User: The target is a GNAT family acetyltransferase from Renibacterium salmoninarum.

Target sequence: MRVEADPVNLFAAFDHGKRSAPAPAGLLIRGPVESDFRALERIEQLIRGGDGEARRSSWVRSIEREDALLMVAEIGSAVVGYAKASRLEPAADDVARPGFYLVGCSVHPEFRRQSVGRELTKARLSWIAERADEAWYFCNARNESSVAMHDEFGFSEVLRAERIYGVQFSGGEGLLLRAKLIVH

Starting minibinder: MTKEEIRKLADEAQPYLMEAAALRNQGKLEEAQEVYDRMMERISTEELELIYDEYPNPGFAYPGL

Backbone model:
Amino acid sequence: MRVEADPVNLFAAFDHGKRSAPAPAGLLIRGPVESDFRALERIEQLIRGGDGEARRSSWVRSIEREDALLMVAEIGSAVVGYAKASRLEPAADDVARPGFYLVGCSVHPEFRRQSVGRELTKARLSWIAERADEAWYFCNARNESSVAMHDEFGFSEVLRAERIYGVQFSGGEGLLLRAKLIVH
Amino acid sequence: MTKEEIRKLADEAQPYLMEAAALRNQGKLEEAQEVYDRMMERISTEELELIYDEYPNPGFAYPGL
Repeated sequence: MRVEADPVNLFAAFDHGKRSAPAPAGLLIRGPVESDFRALERIEQLIRGGDGEARRSSWVRSIEREDALLMVAEIGSAVVGYAKASRLEPAADDVARPGFYLVGCSVHPEFRRQSVGRELTKARLSWIAERADEAWYFCNARNESSVAMHDEFGFSEVLRAERIYGVQFSGGEGLLLRAKLIVH
Repeated sequence: MTKEEIRKLADEAQPYLMEAAALRNQGKLEEAQEVYDRMMERISTEELELIYDEYPNPGFAYPGL
């Protein structure tokens, strides 16, 4: 059994393995501009349905808050994905811990499996590492690909629950994951 | 509106969002939209914005990444 206090170095483990593919040619991870929002709405509708416009307030707030991040992935002139991170302050009866979370990653379906999600995650973890010595994530326990990708970044299971940060999970089980970071 | 009030509102929305996501994962896009539309009969657009602002990961609909 490993002692959690140290020895996981997220960036060192990621940089040393041959698991990481090179970023696609022309991939740019950047901050958002308001003209991106229509593309983000389209990506959300393709993935999750519904009214992507309902998320605009959340995106604006992610730009305005110092404890939140919105990153956009661009290939050529096309926006192909985005991802968010933010500090969360869970309710007293929640199993989630206060801290910095990866809080969404959406990649246009036609651009999946081209390391876009991985590069967005690297950017978010770099941003969190400037602010904290750990990063948090939660997802559906059935989302095996997400768990595997986050394992590559040094995330490990902290607990399982039916509800995490107010979120319910199909299948009744969510995973709360944590990675230790090296603070710069 | 308080965080607890938003949480209760999100609890009302979650079953619809989860069902719509499951239908979308099955490729049943029209059925998923119908479920979403039924949610919108109970949850206003402004209320949904508050939910998404408080719950930054849209875990109510859990497709793969």

All structures and binding effects here are computed predictions, not laboratory measurements.

In the first round, what do the binder edits P56D and Y62K do?

Model: Predicted binding is reduced. In the binder's tail loop, P56 rests against the target's L88 and V103, while Y62 only grazes target S170. The variant has no reliable placement. A charge beside that hydrophobic pair may be costly, but the edits cannot be separated.

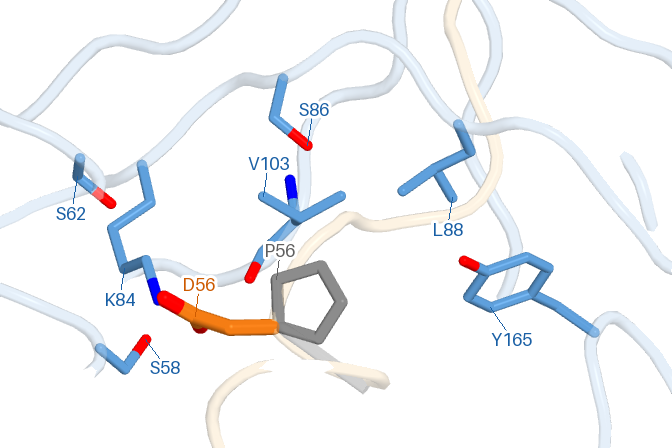
P56D overlaid on the earlier pose near target L88 and V103, with the old side chain gray, the new one orange and target residues blue. Dashes in these pictures mark polar contacts in a single prediction; only those that persist from model to model count as bonds in the text.

User: What about M18S with P56I?

Model: These are expected to hurt. M18, in the binder's first helix, lies against target Q168, F169 and S170, a surface serine would cover less of. Isoleucine keeps position 56 hydrophobic but lacks proline's ring. No dependable pose emerges, and either edit could be responsible.

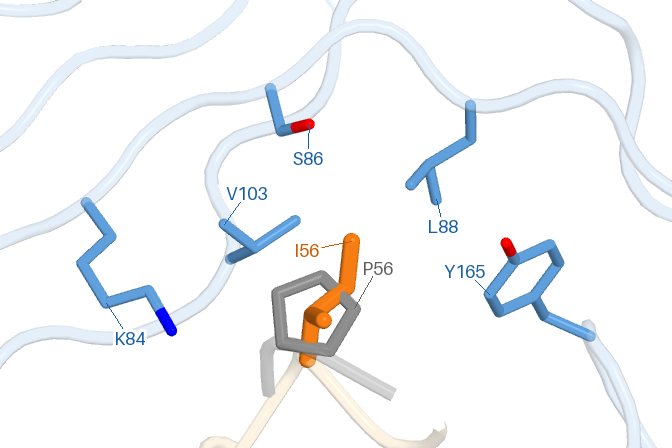
P56I with target K84, L88 and V103.

User: And P56M alone?

Model: Predicted binding is greatly reduced, and the binder's position becomes uncertain. Hydrophobicity is evidently not enough beside target L88 and V103. Proline's compact shape, or its restraint on the loop, probably matters. The starting design remains the reference.

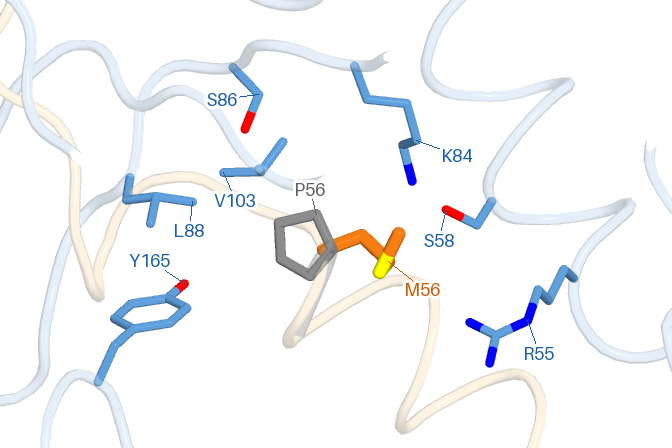
P56M overlaid on the earlier pose near target L88 and V103.

User: How does A20H, in the first helix, fare?

Model: It is expected to help a great deal, and this design becomes the reference. A20 has no consistent contact, whereas histidine reaches target G49 and the binder repositions. Glycine leaves backbone exposed, which may give the ring a surface to lie on.

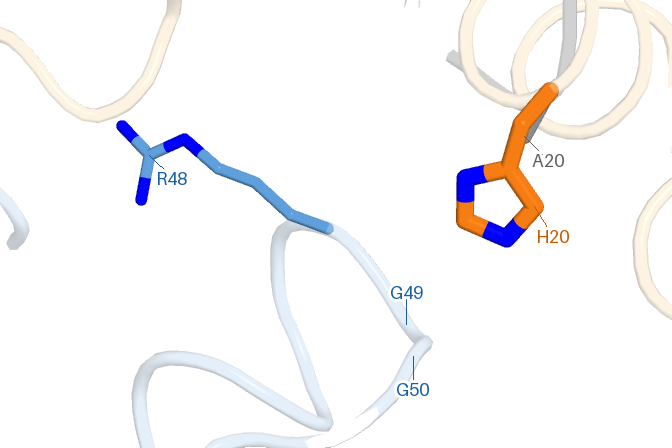
A20H with target R48, G49 and G50.

User: What happens with E49F and L65Q?

Model: Predicted binding falls sharply. E49, in the binder's third helix, sits against target A54, and the terminal L65 only brushes target R48, Y137 and C139. The variant cannot be placed with confidence, so contacts do not show whether the added ring or the polar end is at fault.

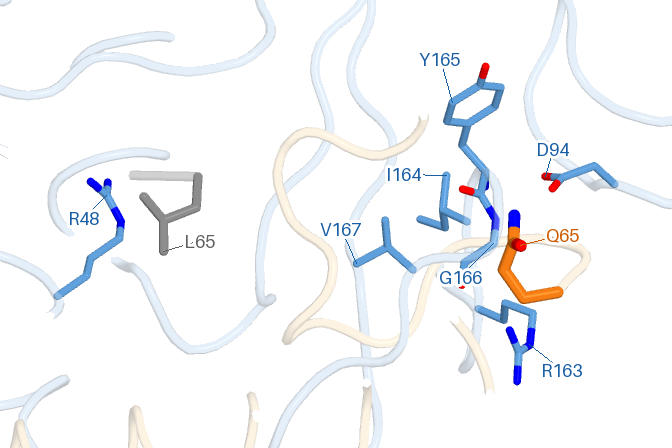
L65Q overlaid on the earlier pose near target R48 and Y165.

User: What do L48R and P56L do?

Model: They are expected to hurt badly, and the pose is unresolved. Binder L48 gives up a nonpolar fit against target A54 for a positive charge near target R55. The loop also loses its proline, which may be enough given P56M.

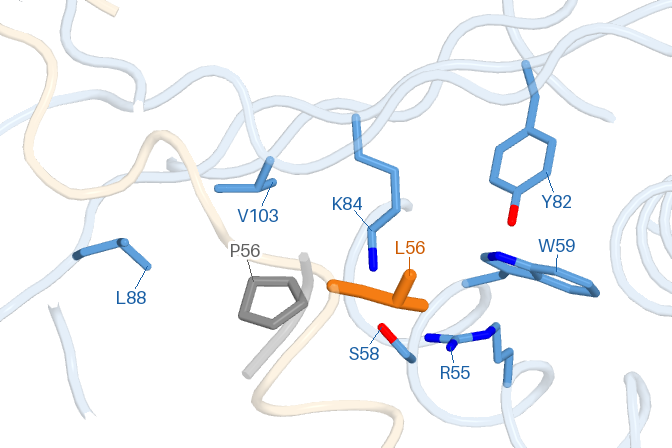
P56L overlaid on the earlier pose near target L88 and V103.

User: And Y36F with L48Q?

Model: Predicted binding is much reduced. Y36, in the binder's second helix, lies on target G50 and hydrogen-bonds to the backbone of D51. Phenylalanine lacks the hydroxyl and hardly reaches that aspartate, while binder Q48 only skims target A54. The pose moves, and both loosened contacts may contribute.

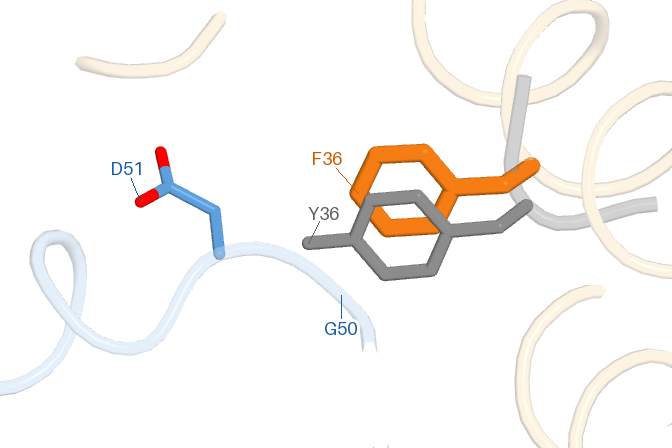
Y36F with target G50 and D51.

User: How about R24F and E49D?

Model: The pair is expected to hurt considerably. R24, in the binder's first helix, hydrogen-bonds to the backbone of target L46 and R48. Phenylalanine lies along that stretch but cannot donate those bonds. Binder D49 adds hydrogen bonds with target S57 and R61 in a shifted pose, apparently without compensating.

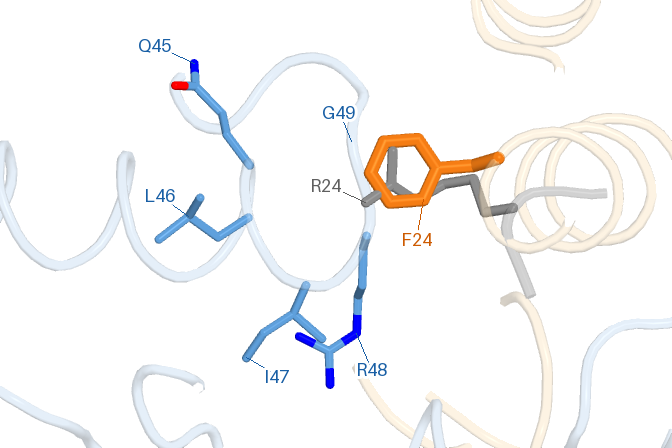
R24F with target L46, I47, R48 and G49.

User: What comes of M18F with Y52E?

Model: Predicted binding drops steeply. Binder F18 touches the same target residues as methionine. In the third helix, Y52 covers target A54 and R55, whereas glutamate forms a salt bridge with R55 but leaves A54. Lost coverage could explain the drop, although M18F may share responsibility.

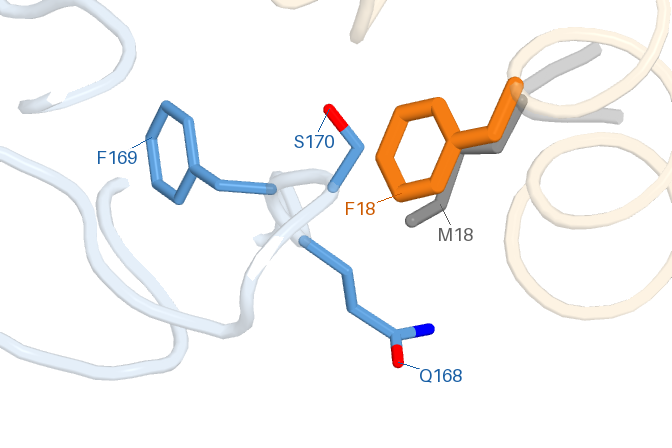
M18F with target Q168, F169 and S170.

User: What does R24H do by itself?

Model: It is expected to hurt greatly. Histidine still meets target R48 and G49, but the backbone hydrogen bonds disappear, and binder M18 slips off target Q168 and F169. Arginine's reach and multiple donors seem important here.

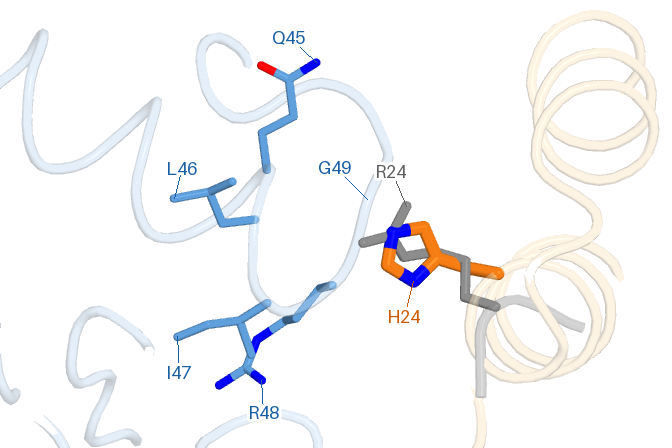
R24H with target L46, R48 and G49.

User: And Q14S, in the first helix?

Model: Predicted binding is strongly reduced. Q14 hydrogen-bonds to the backbone of target G166 and Q168 and lies against V167 and Q168. Serine is polar too, but probably too short: it scarcely reaches Q168, and the pose changes.

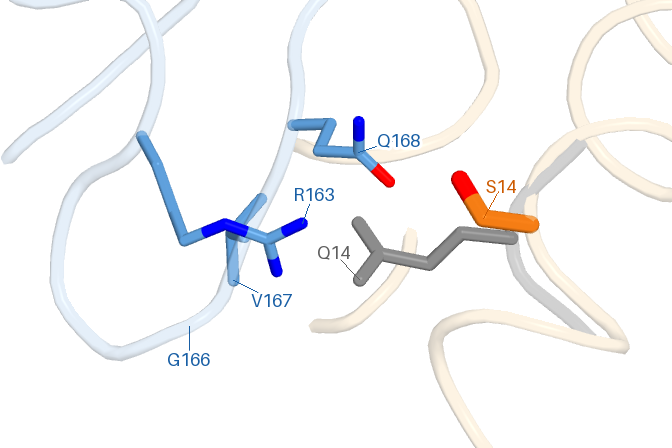
Q14S with target G166, V167 and Q168.

User: What about P58D and A61G, in the tail loop?

Model: Predicted binding is improved, making this the reference. Like proline, D58 contacts target R48 and G104, but it adds salt bridges to R48 and K84 and hydrogen bonds to the backbone of V103 and C105. Binder G61 loses alanine's backbone bond with target S170. As the pose shifts, binder P63 gains one with target N140. Charge pairing or a freer loop might help, but neither edit is isolated.

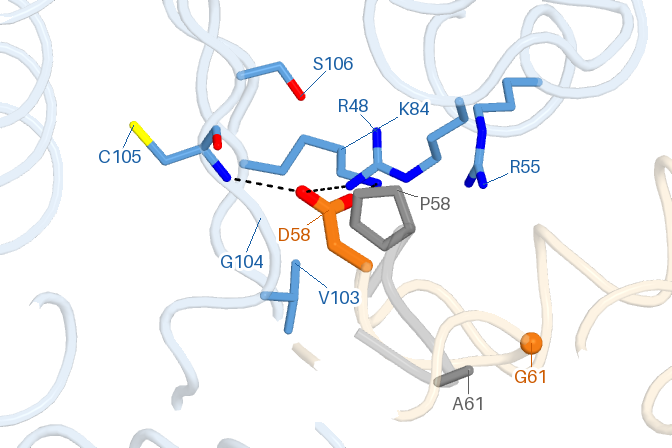
P58D and A61G with target R48, K84, V103 and C105.

User: How do Y52I and P63Q fare?

Model: They are expected to hurt substantially. Binder I52 keeps contact with target A54 and R55. P63 lies against target F169 and S170 and bonds through its backbone to N140 and S170, while glutamine holds no lasting contact. Binder D58 also loses target R48, suggesting an unseated tail.

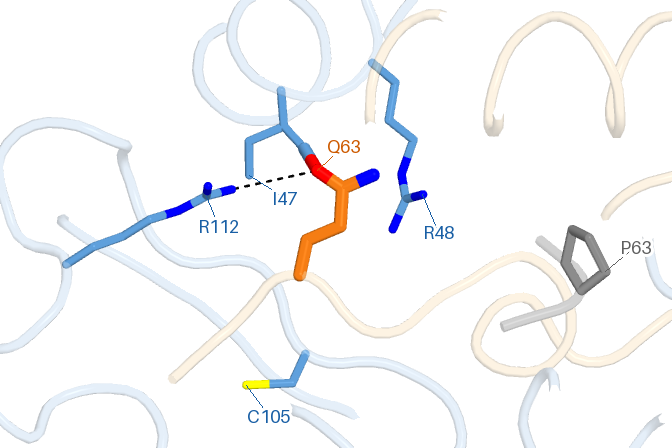
P63Q near target I47 and R48, with the old binder overlaid on the new pose.

User: And R24A with E49D?

Model: Predicted binding is far weaker. Alanine loses binder R24's bonds to the target backbone, which fits the other replacements there. Binder D49 trades contact with target A54 for a salt bridge to R61, but its own effect is unclear, since both D49 variants also lack R24.

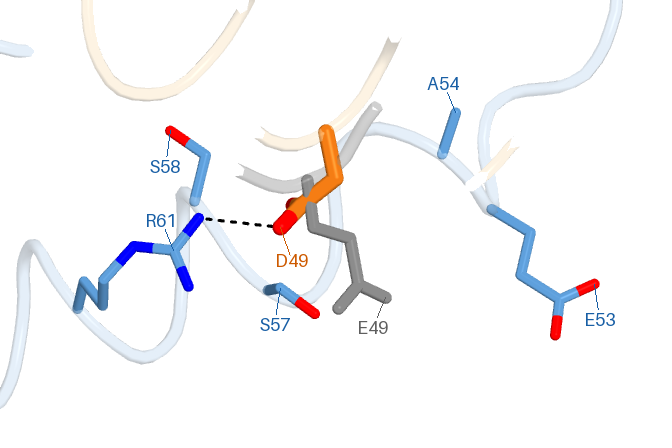
E49D with target A54, S57 and R61.

User: What follows from Y52E and L65I?

Model: Predicted binding is heavily reduced. Binder E52 again pairs with target R55 and abandons A54. Position 65 swaps a backbone bond with target N140 for contacts with Y137. In the altered pose, binder H20 and Y36 lose contacts too, so the cause may be widely spread.

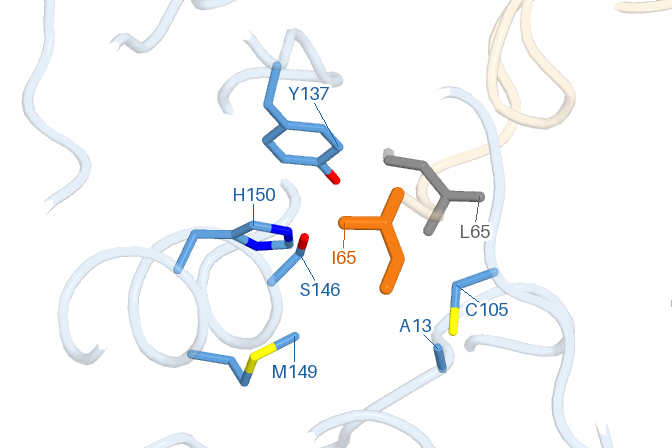
L65I near target Y137, with the old binder overlaid on the new pose.

User: What about D58F and G64A?

Model: Together they are expected to help, and the design becomes the reference. Binder F58 gives up aspartate's contacts and makes only a backbone hydrogen bond with target R55. G64 hardly touches the target, whereas A64 meets target I47 and bonds backbone to backbone with L10. The rearranged tail may simply fit better, and the salt bridges at 58 appear dispensable. Neither edit can be credited alone.

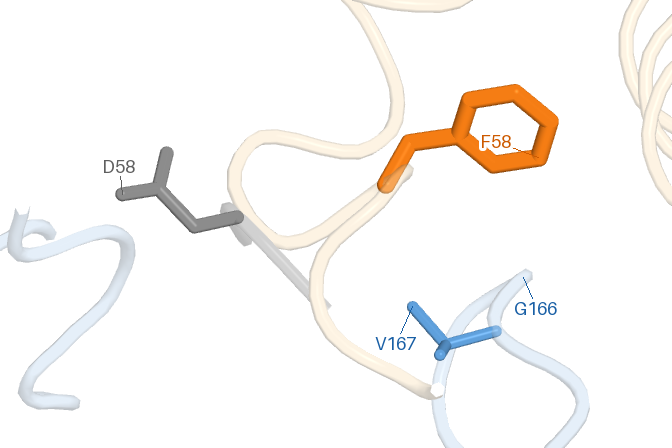
D58F near target G166 and V167, with the old binder overlaid on the new pose.

User: And Y36K?

Model: Predicted binding is essentially unchanged, so the reference stays. Lysine replaces tyrosine's packing and backbone bond with a salt bridge to target D51, which binder Y52 now also engages. These gains may offset the losses.

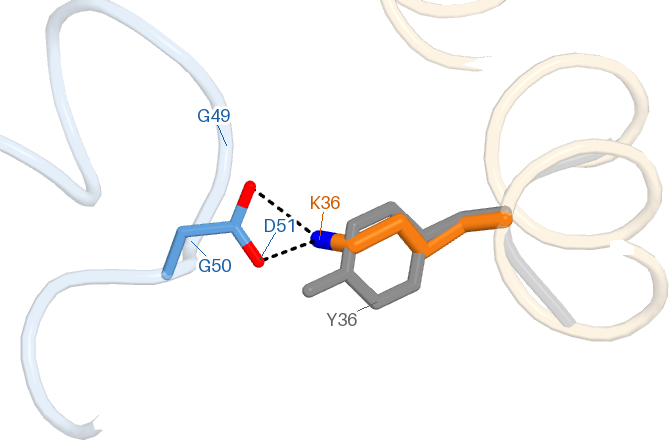
Y36K with target G49, G50 and D51.

User: Which design is best overall?

Model: The one carrying A20H, P58F, A61G and G64A, with a confidently modelled interface and much better predicted binding than the start.

Its sequence: MTKEEIRKLADEAQPYLMEHAALRNQGKLEEAQEVYDRMMERISTEELELIYDEYPNFGFGYPAL

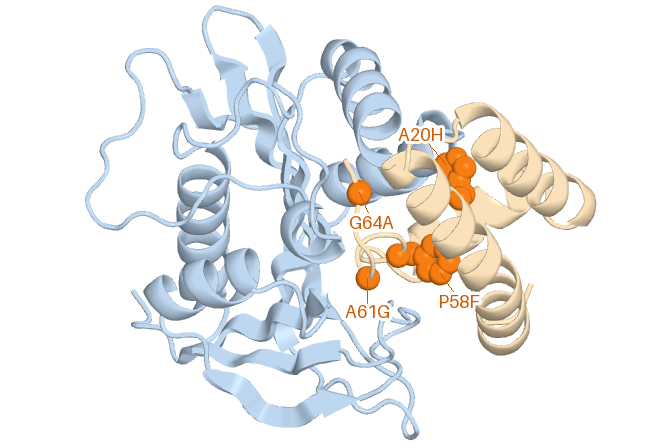
The final complex, with the target pale blue, the binder pale orange and side chains that differ from the start as orange spheres.

User: What does this target want from a binder?

Model: The predictions favor long hydrogen-bond donors that reach exposed target backbone, namely binder Q14 at target G166 and Q168 and binder R24 at target L46. They also favor histidine at 20 against target G49 and proline at 56 against target L88 and V103. Single edits support all four. Position 36 accepts tyrosine or lysine, each making a polar contact with target D51.

Paired edits suggest, less firmly, keeping binder M18 on target Q168 and F169, and binder L48, E49 and Y52 around target A54. The favored tail combines F58, G61, P63, A64 and L65, with its end against the target's hydrophobic L10, F11, L46 and I47.

The predictions argue against shortening binder Q14 or R24, replacing P56, or assuming that a new salt bridge makes up for lost packing.